# Side-chain replacements in a nanobody against a YhcH/YjgK/YiaL family protein

The target is a YhcH/YjgK/YiaL family protein from Eubacteriales.

Target sequence: MIFSKLNGGDDLSAYPAAIQRALAYLRDTDIMSLELGRHELEGDDMFVNVMDMTTHPMEGSHPEVHKKYIDLMYWPEGGERIGVAPYLGTEPVFEARPENDISLLEDVANECMLVATPGCFGIFFPWDAHRPALMLGDAPATSRKVVVKISMALLAR

Starting nanobody, numbered sequentially along the chain: QVQLQESGGGLVQAGGSLRLSCAASAATFSRYGMGWYRQAPGKERAAAAAAGPRGKTSAADSVKGRFTISRDNAKNTVYLQMNSLKPEDTAVYYCAALNTLENSRFYWGQGTQVTVSS

Computed backbone of the complex, before any changes:
């Protein structure tokens, strides 16, 4: 898991090349001008989901994991809290939808809370269980969010 | 598809108690996160209390110790016990179900009015 600022002090040359391309796209694109939905960057190997995300309470939520894709989340506005925990592969599954590359877990151990604000990005690998879209305060809020899906195949050699 | 029907609102004196009920029509009620939300005139709808399907609960700081959420999965019903009511608790109270599998979709009831007089 990596959590940082898009225009912060990161040395991007230390990141895998596919992640560097995704971050460069986010820096160079007016995200607020994009239509909602899927935008292909490198076919099914890399695409962007543009959404209006509504935050919710932690109760009734589930941590999630993906096998094929890395999630690179970016918040051009608004924000959320995100739970993150190491995925051990033994956690009880609430529901799996392999056709959508997602498994919802019942719960996780060692969950830490990230506070995402505008300009933050988060990178969640297949070994990072994450619980997104949690309210920052006590009210649901809707804001623009993007998730770049990066195939693990782009990282493998 | 979830349909929600609140009941139990009304007028109550400050310091009094009310119990709200929310009946759900969904066969899969036990899979949803359930919550009570409130909206005073001119304000955003805010969470008052929430209950996960496994029984974890929370309450907003403004109502902690006074409001208790509970759920009965056998009856597809969620309750809000409101004690030590204050005039500031006057609002329309909404029951909500959360489905995180459908892009965090909320299903809302029509609301029930609670009015707390001094």
């Amino acid at each position: 898991m990596i959590f940082s600022k898009l225009n912060g002090g990161d040395d991007l040359s230390a990141y895998p090349a596919a992640i560097q391309r995704a971050l460069a796209y986010l820096r160079d694109t007016d995200i607020m001008s994009l239509e909602l939905g899927r935008h292909e960057l490198e076919g099914d190997d890399m695409f962007v989901n543009v959404m209006d995300m509504t935050t919710h309470p932690m109760e009734g939520s589930h941590p999630e994991v993906h096998k094929k894709y890395i999630d690179l989340m970016y918040w051009p506005e608004g924000g959320e809290r995100i739970g993150v925990a190491p995925y051990l592969g033994t956690e009880p599954v609430f529901e799996a939808r392999p056709e959508n590359d997602i498994s919802l877990l019942e719960d996780v151990a060692n969950e830490c809370m990230l506070v995402a604000t505008p300009g933050c990005f988060g990178i969640f690998f297949p070994w990072d269980a994450h619980r997104p879209a949690l309210m920052l305060g006590d009210a649901p809020a809707t804001s623009r969010k993007v998730v770049v899906k990066i195939s693990m195949a782009l990282l493998a050699r | 598809q979830v349909q929600l029907q609140e009941s139990g609102g009304g007028l109550v004196q400050a310091g009094g108690s009310l119990r709200l009920s929310c009946a759900a029509s969904a066969a899969t009620f036990s899979r949803y996160g359930m919550g009570w939300y409130r909206q005073a005139p001119g304000k955003e709808r805010a969470a008052a209390a929430a209950a996960g399907p496994r029984g974890k609960t929370s309450a907003a700081d403004s109502v902690k110790g006074r409001f208790t959420i509970s759920r009965d999965n056998a009856k597809n019903t969620v309750y809000l016990q409101m004690n030590s009511l204050k005039p500031e608790d006057t609002a329309v109270y909404y029951c909500a179900a959360l489905n995180t599998l459908e892009n965090s979709r909320f299903y809302w009831g029509q609301g029930t009015q609670v009015t707390v007089s001094s």

All structures and changes in binding described here are computed predictions, not measurements.

1. What is the impact of Asn103Gln/Ser104His on the binding strength of this nanobody? Prediction: binding strength increases greatly. In the binder's CDR3, Ser104 offers a hydrogen bond to target His56. His104 also makes that bond and lies against target Met53, His56, Pro132 and Ala133, so its ring probably fills space that serine leaves empty. Residue 103 only trades a glancing contact with target Met51 for one with Met53. Elsewhere, binder Pro53 gains contact with target Phe94, and binder Leu101 with target Glu95. Neither replacement is tested alone, and both are carried forward as the parent sequence.

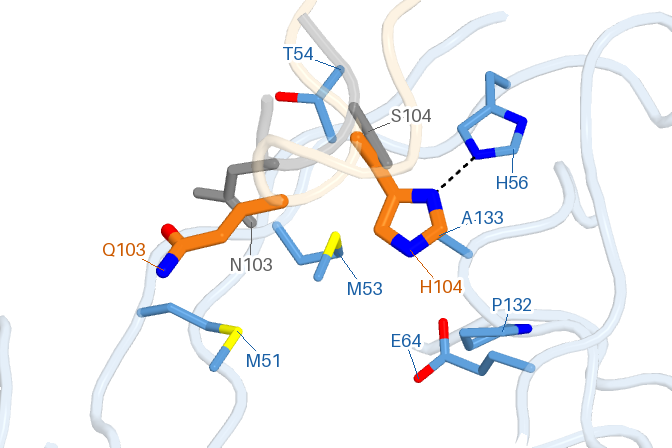
Asn103Gln/Ser104His, with old side chains in gray, new ones in orange and target residues, including Met53, His56, Pro132 and Ala133, in blue. Only one of the repeated predictions is pictured each time, with dashes for its possible hydrogen bonds; only those that persist from model to model count as bonds in the text.

2. For the Arg31Lys/Pro53Arg variant, in which direction does binding move? Prediction: sharply downward. In the parent sequence, Arg31 of CDR1 rests on target Phe94, hydrogen-bonds to its backbone and forms a salt bridge with target Glu95. The variant docks differently, and Lys31 finds no stable partner despite keeping the charge. In CDR2, Arg53 exchanges proline's contact with Phe94 for a salt bridge to Glu95, but sits near target Arg97, which may repel it. The parent sequence stays.

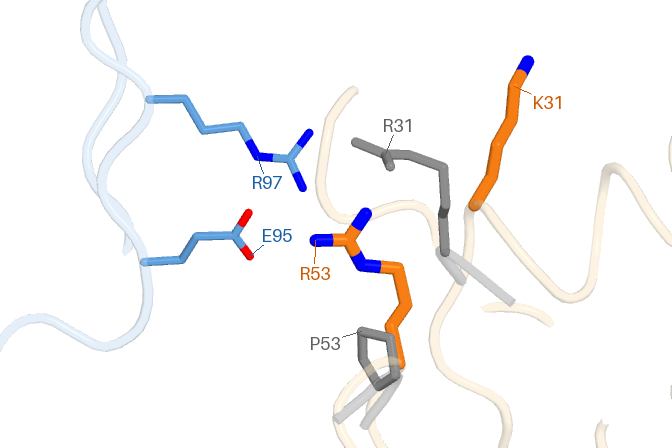
Arg31Lys/Pro53Arg near target Glu95 and Arg97, with the parent binder overlaid on the new pose.

3. What is the expected effect of Ala51Arg/Thr57Arg? Prediction: it should greatly diminish binding. Both original CDR2 residues only graze target Glu59. Arginines might seem good partners for that acid, but the variant cannot be placed reliably on the target. Two long, charged side chains may be hard to accommodate here, though there are no new contacts to confirm this. Neither is kept.

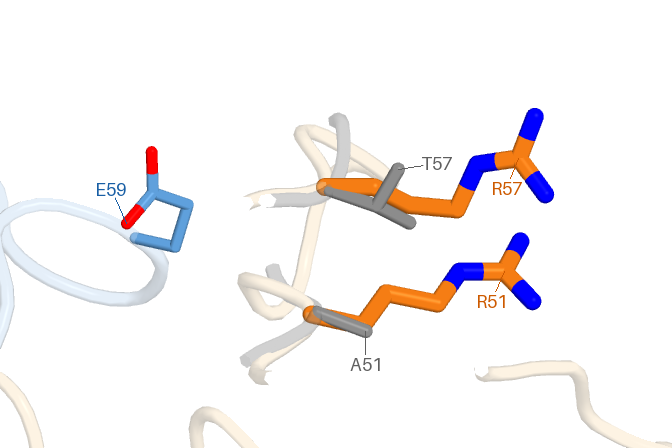
Ala51Arg/Thr57Arg beside target Glu59, with the variant superimposed on the parent pose.

4. How does Leu98Ser/Leu101Lys affect binding strength? Prediction: binding strength falls steeply. In CDR3, Leu98 leans on target His56, while Leu101 nestles among target Glu95, Arg97, Ile102 and Leu104. Serine shortens the first side chain and lysine puts a charge on the second, so lost hydrophobic packing is a plausible cause. No dependable model of the complex emerges, and the parent sequence is retained.

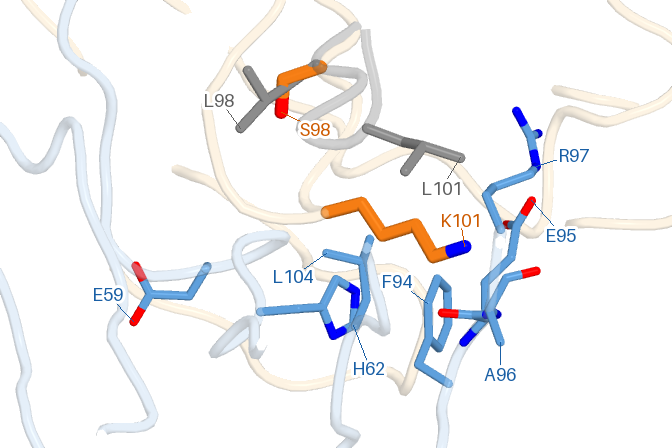
Leu98Ser/Leu101Lys placed on the parent pose, with target residues including Glu59, Glu95, Arg97 and Leu104.

5. Which way does binding shift with Leu101Phe/His104Gly? Prediction: downward, by a wide margin. Glycine removes the CDR3 ring that meets target Met53, His56, Pro132 and Ala133, along with its capacity to hydrogen-bond. Phenylalanine adds bulk where leucine fits beside target Ile102 and Leu104. Either could be costly, but the variant's position is too uncertain to tell. Both are dropped.

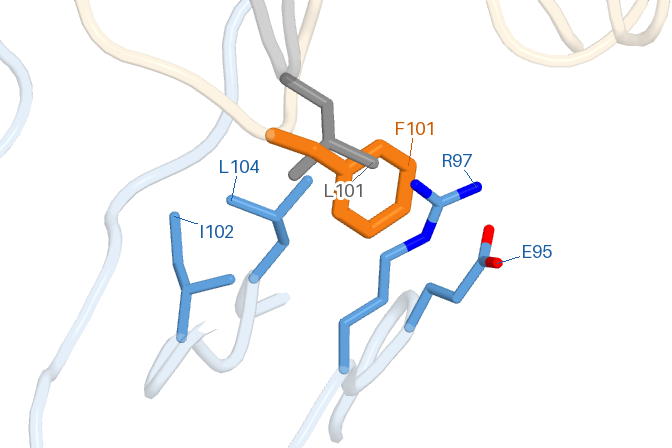
Leu101Phe with target Glu95, Arg97, Ile102 and Leu104.

6. What should Ala50Pro/Leu101Val do to binding? Prediction: it is expected to weaken it substantially. Ala50 in CDR2 touches target Pro57 and Glu59, whereas Pro50, in an altered pose, meets only Glu59. Binder Val101 keeps target Arg97 but loses Glu95, Ile102 and Leu104. Valine may be too short to span this patch, and proline may strain the binder's backbone. The parent sequence is unchanged.

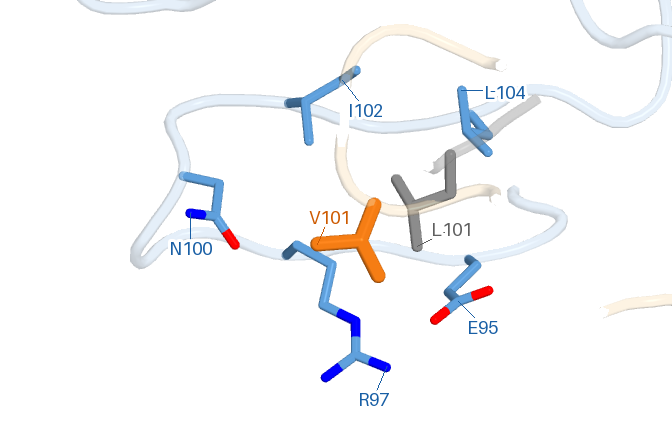
Leu101Val among target Glu95, Arg97, Asn100, Ile102 and Leu104.

7. What impact does Pro53Leu/Phe106Tyr have on binding strength? Prediction: a large decrease. Pro53 in CDR2 sits against target Phe94, and Phe106 in CDR3 against target Thr54, His56 and Pro140. Leucine gives up proline's rigidity, and tyrosine adds a hydroxyl that needs water or a polar partner. Without a trustworthy pose, these remain possible explanations only. The pair is set aside.

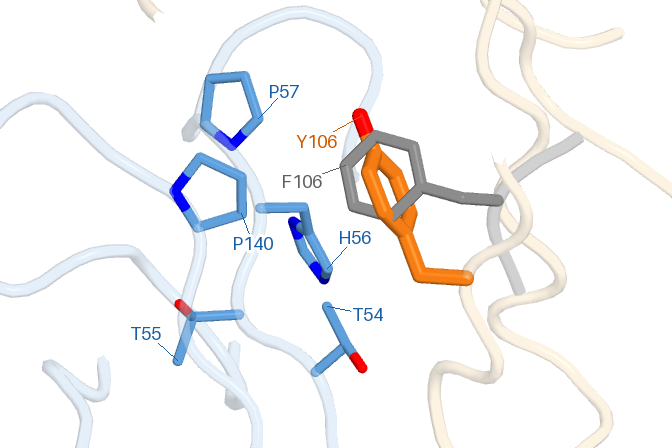
Phe106Tyr with target Thr54, Thr55, His56, Pro57 and Pro140.

8. For Arg31Gly/Leu98Ile, what is the direction of any change? Prediction: downward, with binding much poorer. The nanobody settles into another pose, where neither new residue holds a lasting contact. Gone are the links from binder Arg31 to target Phe94 and Glu95, and from binder Leu98 to target His56. Glycine cannot replace arginine's reach or charge, although this round does not separate the two replacements. The parent sequence stands.

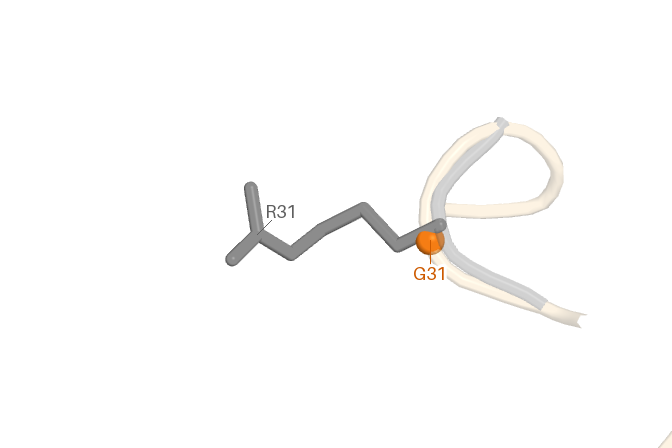
Arg31Gly, with the parent binder overlaid on the new pose and no target residue near enough to draw.

9. What effect is expected from Ser58Tyr/Leu98Phe? Prediction: greatly diminished binding. In CDR2, Tyr58 still touches target Glu59 but lacks serine's hydrogen bond to it, and binder Ala50 loses Glu59 as well. Binder Phe98 keeps target His56 and adds Pro57 and Gly60, while binder Pro53 also reaches Gly60. The extra packing apparently fails to offset the lost hydrogen bond or the cost of fitting two rings. Neither replacement goes forward.

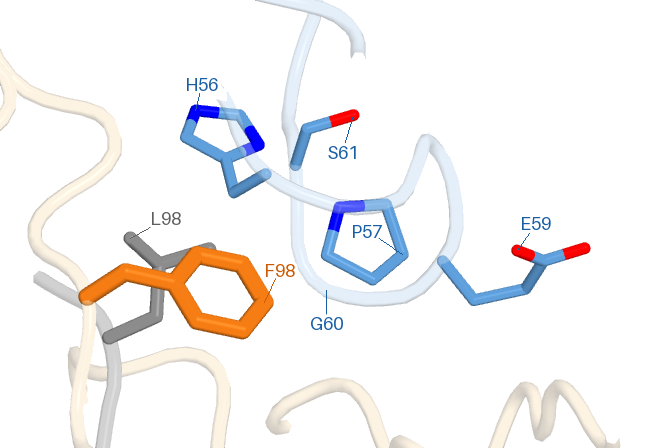
Leu98Phe beside target His56, Pro57, Glu59, Gly60 and Ser61.

10. How does binding strength respond to Lys56Tyr/Leu101Gln? Prediction: it drops heavily. Lys56 in CDR2 merely brushes target Glu59, while binder Leu101 is well seated. Glutamine would bring a polar amide to target Ile102 and Leu104, probably a poor match, but the variant has no reliable docking in which to check this. The parent sequence remains.

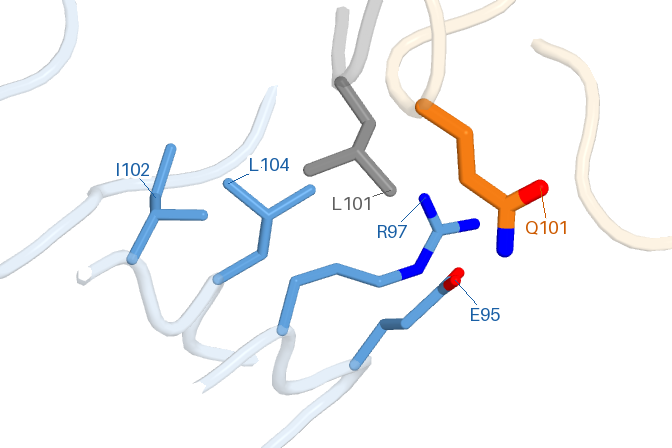
Leu101Gln superimposed on the parent pose, with target Glu95, Arg97, Ile102 and Leu104.

11. Does Lys56Pro/Ser58Arg move binding up or down? Prediction: far down. Binder Lys56 has little contact to lose, but proline could distort CDR2. Binder Ser58 hydrogen-bonds to target Glu59 at close range, and arginine may be too long for that spot despite its complementary charge. The variant finds no convincing placement and is discarded.

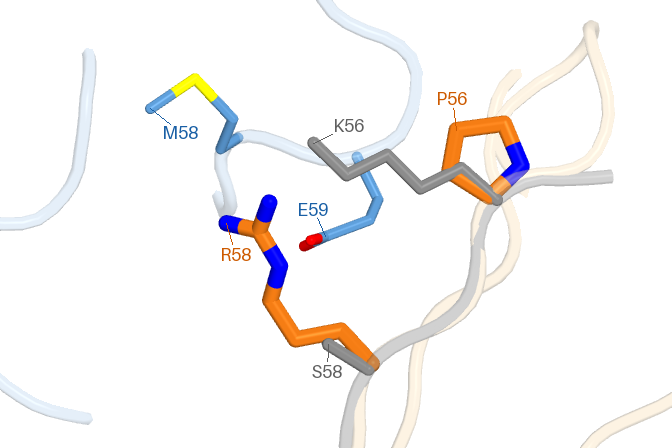
Lys56Pro/Ser58Arg placed on the parent pose beside target Met58 and Glu59.

12. What is the likely effect of Ala50Met/Leu101Asn? Prediction: binding should be much weaker. The pose changes, and binder Met50 only skims target Gly60, where alanine sits against Pro57 and Glu59. Binder Asn101 retains just a faint contact with target Arg97. This suggests that position 50 has little spare room and that a small amide substitutes poorly for leucine. The parent sequence is kept.

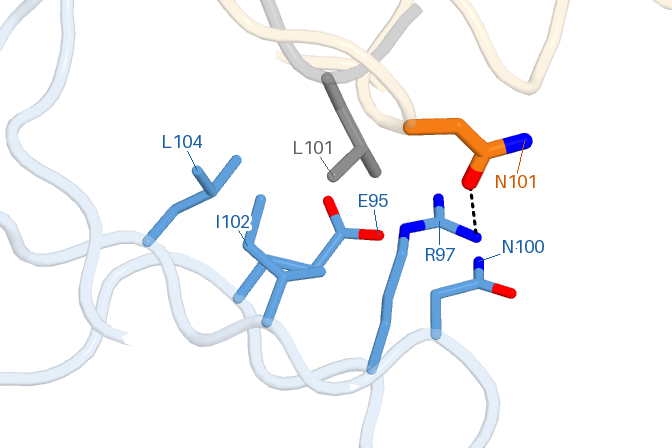
Leu101Asn with target Glu95, Arg97, Asn100, Ile102 and Leu104.

13. What happens to binding strength with Arg31Asn/Phe106Tyr? Prediction: it decreases markedly. In a different docking arrangement, the shorter, neutral binder Asn31 keeps none of arginine's hold on target Phe94 and Glu95. Binder Tyr106 stays on target His56 but leaves Thr54 and Pro140. Both losses may contribute, and neither replacement is adopted.

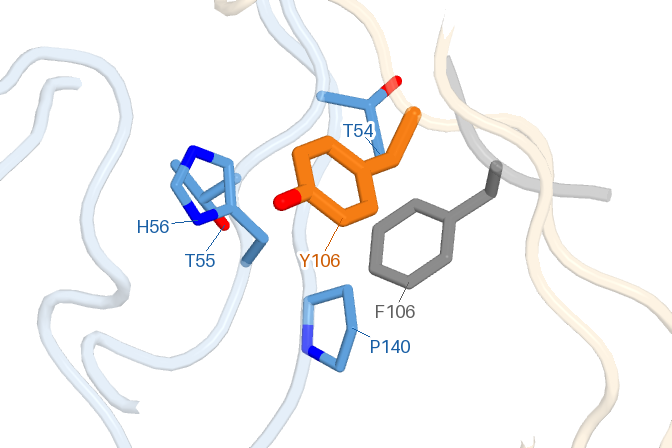
Phe106Tyr near target Thr54, Thr55, His56 and Pro140.

14. In which direction does Leu98Ile/Asn99Asp take binding? Prediction: upward, so binding improves. In CDR3, Ile98 rests on target His56 as leucine does, and residue 99 has no persistent target contact in either form. Binder Phe106 gains target Thr55, while binder Thr100 loses target Ser61. These contacts do not clearly explain the gain, which may reflect a subtle change in loop shape. Leu98Ile also appears in round 8, so it does not ensure improvement. This variant becomes the parent sequence.

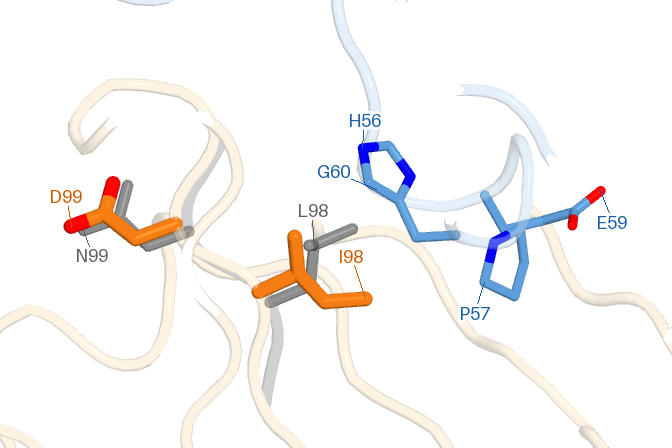
Leu98Ile/Asn99Asp with target His56, Pro57, Glu59 and Gly60.

15. What is Gly33Gln/Lys56Asn expected to do to binding? Prediction: diminish it greatly. Gly33 in CDR1 hardly reaches target Glu59 and Gly60, whereas Gln33 hydrogen-bonds to the backbone of target Pro57 and Glu59 and lies against Gly60. Binder Pro53 gains Gly60 too, and binder Asn56 loses only lysine's light touch on Glu59. The contacts leave the decline unexplained, though confining a flexible polar side chain can cost more than its bonds return. The parent sequence from round 14 stays.

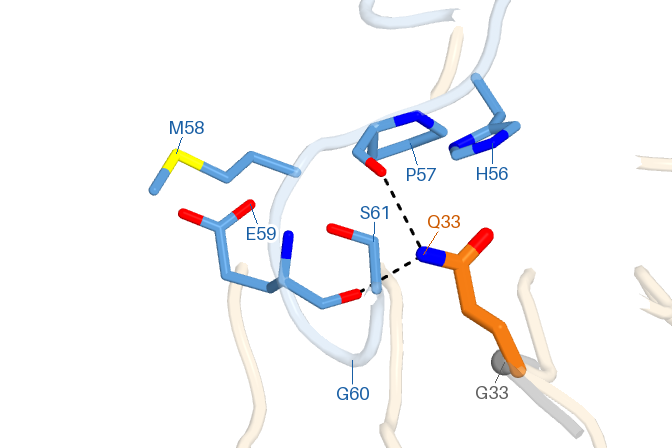
Gly33Gln alongside the target stretch from His56 to Ser61.

16. What is the impact of Ser58Ala/Leu101Phe on binding strength? Prediction: it decreases greatly. Binder Ala58 still touches target Glu59 but has no hydroxyl to bond with it. Binder Phe101 meets the same target residues as leucine, and binder Thr100 gains target Leu104. The missing hydrogen bond is a plausible cause, as in round 9, although the ring may also fit less comfortably. Neither replacement is kept.

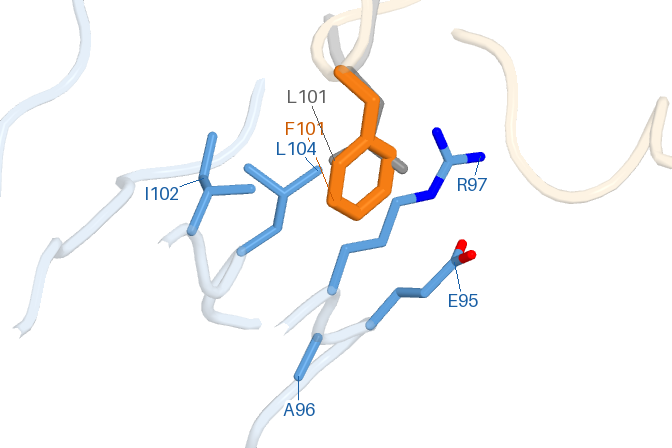
Leu101Phe among target Glu95, Ala96, Arg97, Ile102 and Leu104.

The best design overall comes from round 14. It carries Leu98Ile/Asn99Asp/Asn103Gln/Ser104His and is predicted to bind far better than the starting nanobody.

Final sequence: QVQLQESGGGLVQAGGSLRLSCAASAATFSRYGMGWYRQAPGKERAAAAAAGPRGKTSAADSVKGRFTISRDNAKNTVYLQMNSLKPEDTAVYYCAAIDTLEQHRFYWGQGTQVTVSS

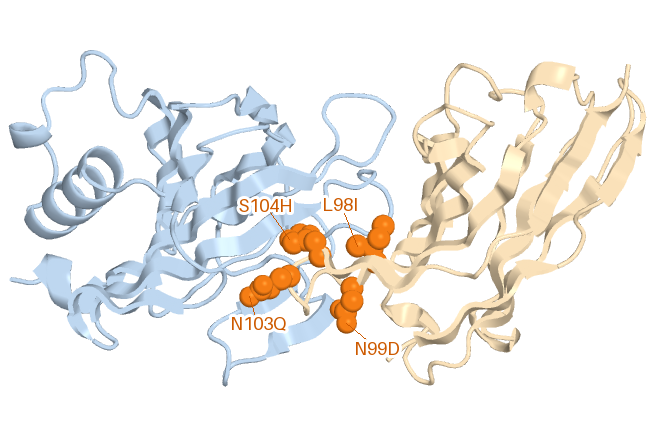
The whole final complex, with the target in pale blue, the binder in pale orange and side chains that differ from the start as orange spheres.

Against this target, the predictions favor a CDR3 gathered around target His56: an aliphatic side chain at binder position 98, a histidine at 104 that both packs and hydrogen-bonds, and phenylalanine at 106 reaching target Thr54, Thr55 and Pro140. They favor leucine at binder position 101, against target Glu95, Arg97, Ile102 and Leu104.

In the other loops, they favor Arg31 beside target Phe94 and Glu95, Pro53 on Phe94, a small Ala50 on target Pro57, and Ser58 hydrogen-bonded to target Glu59. In the final model Arg31 makes packing contacts without its earlier salt bridge and lies near the like-charged target Arg97. Further contacts come from binder residues never varied: Arg54 forms a salt bridge with target Glu106, framework Tyr37 meets target Pro57 and Pro140, and framework Ala47 shares a backbone hydrogen bond with target Asp138.

The predictions disfavor variants that replace binder Arg31 or Leu101, give up the Ser58 hydrogen bond, add a hydroxyl at 106, or introduce bulky residues or new prolines into CDR2. Because every round changes two residues, these preferences are inferred from pairs. Added contacts alone do not ensure better predicted binding.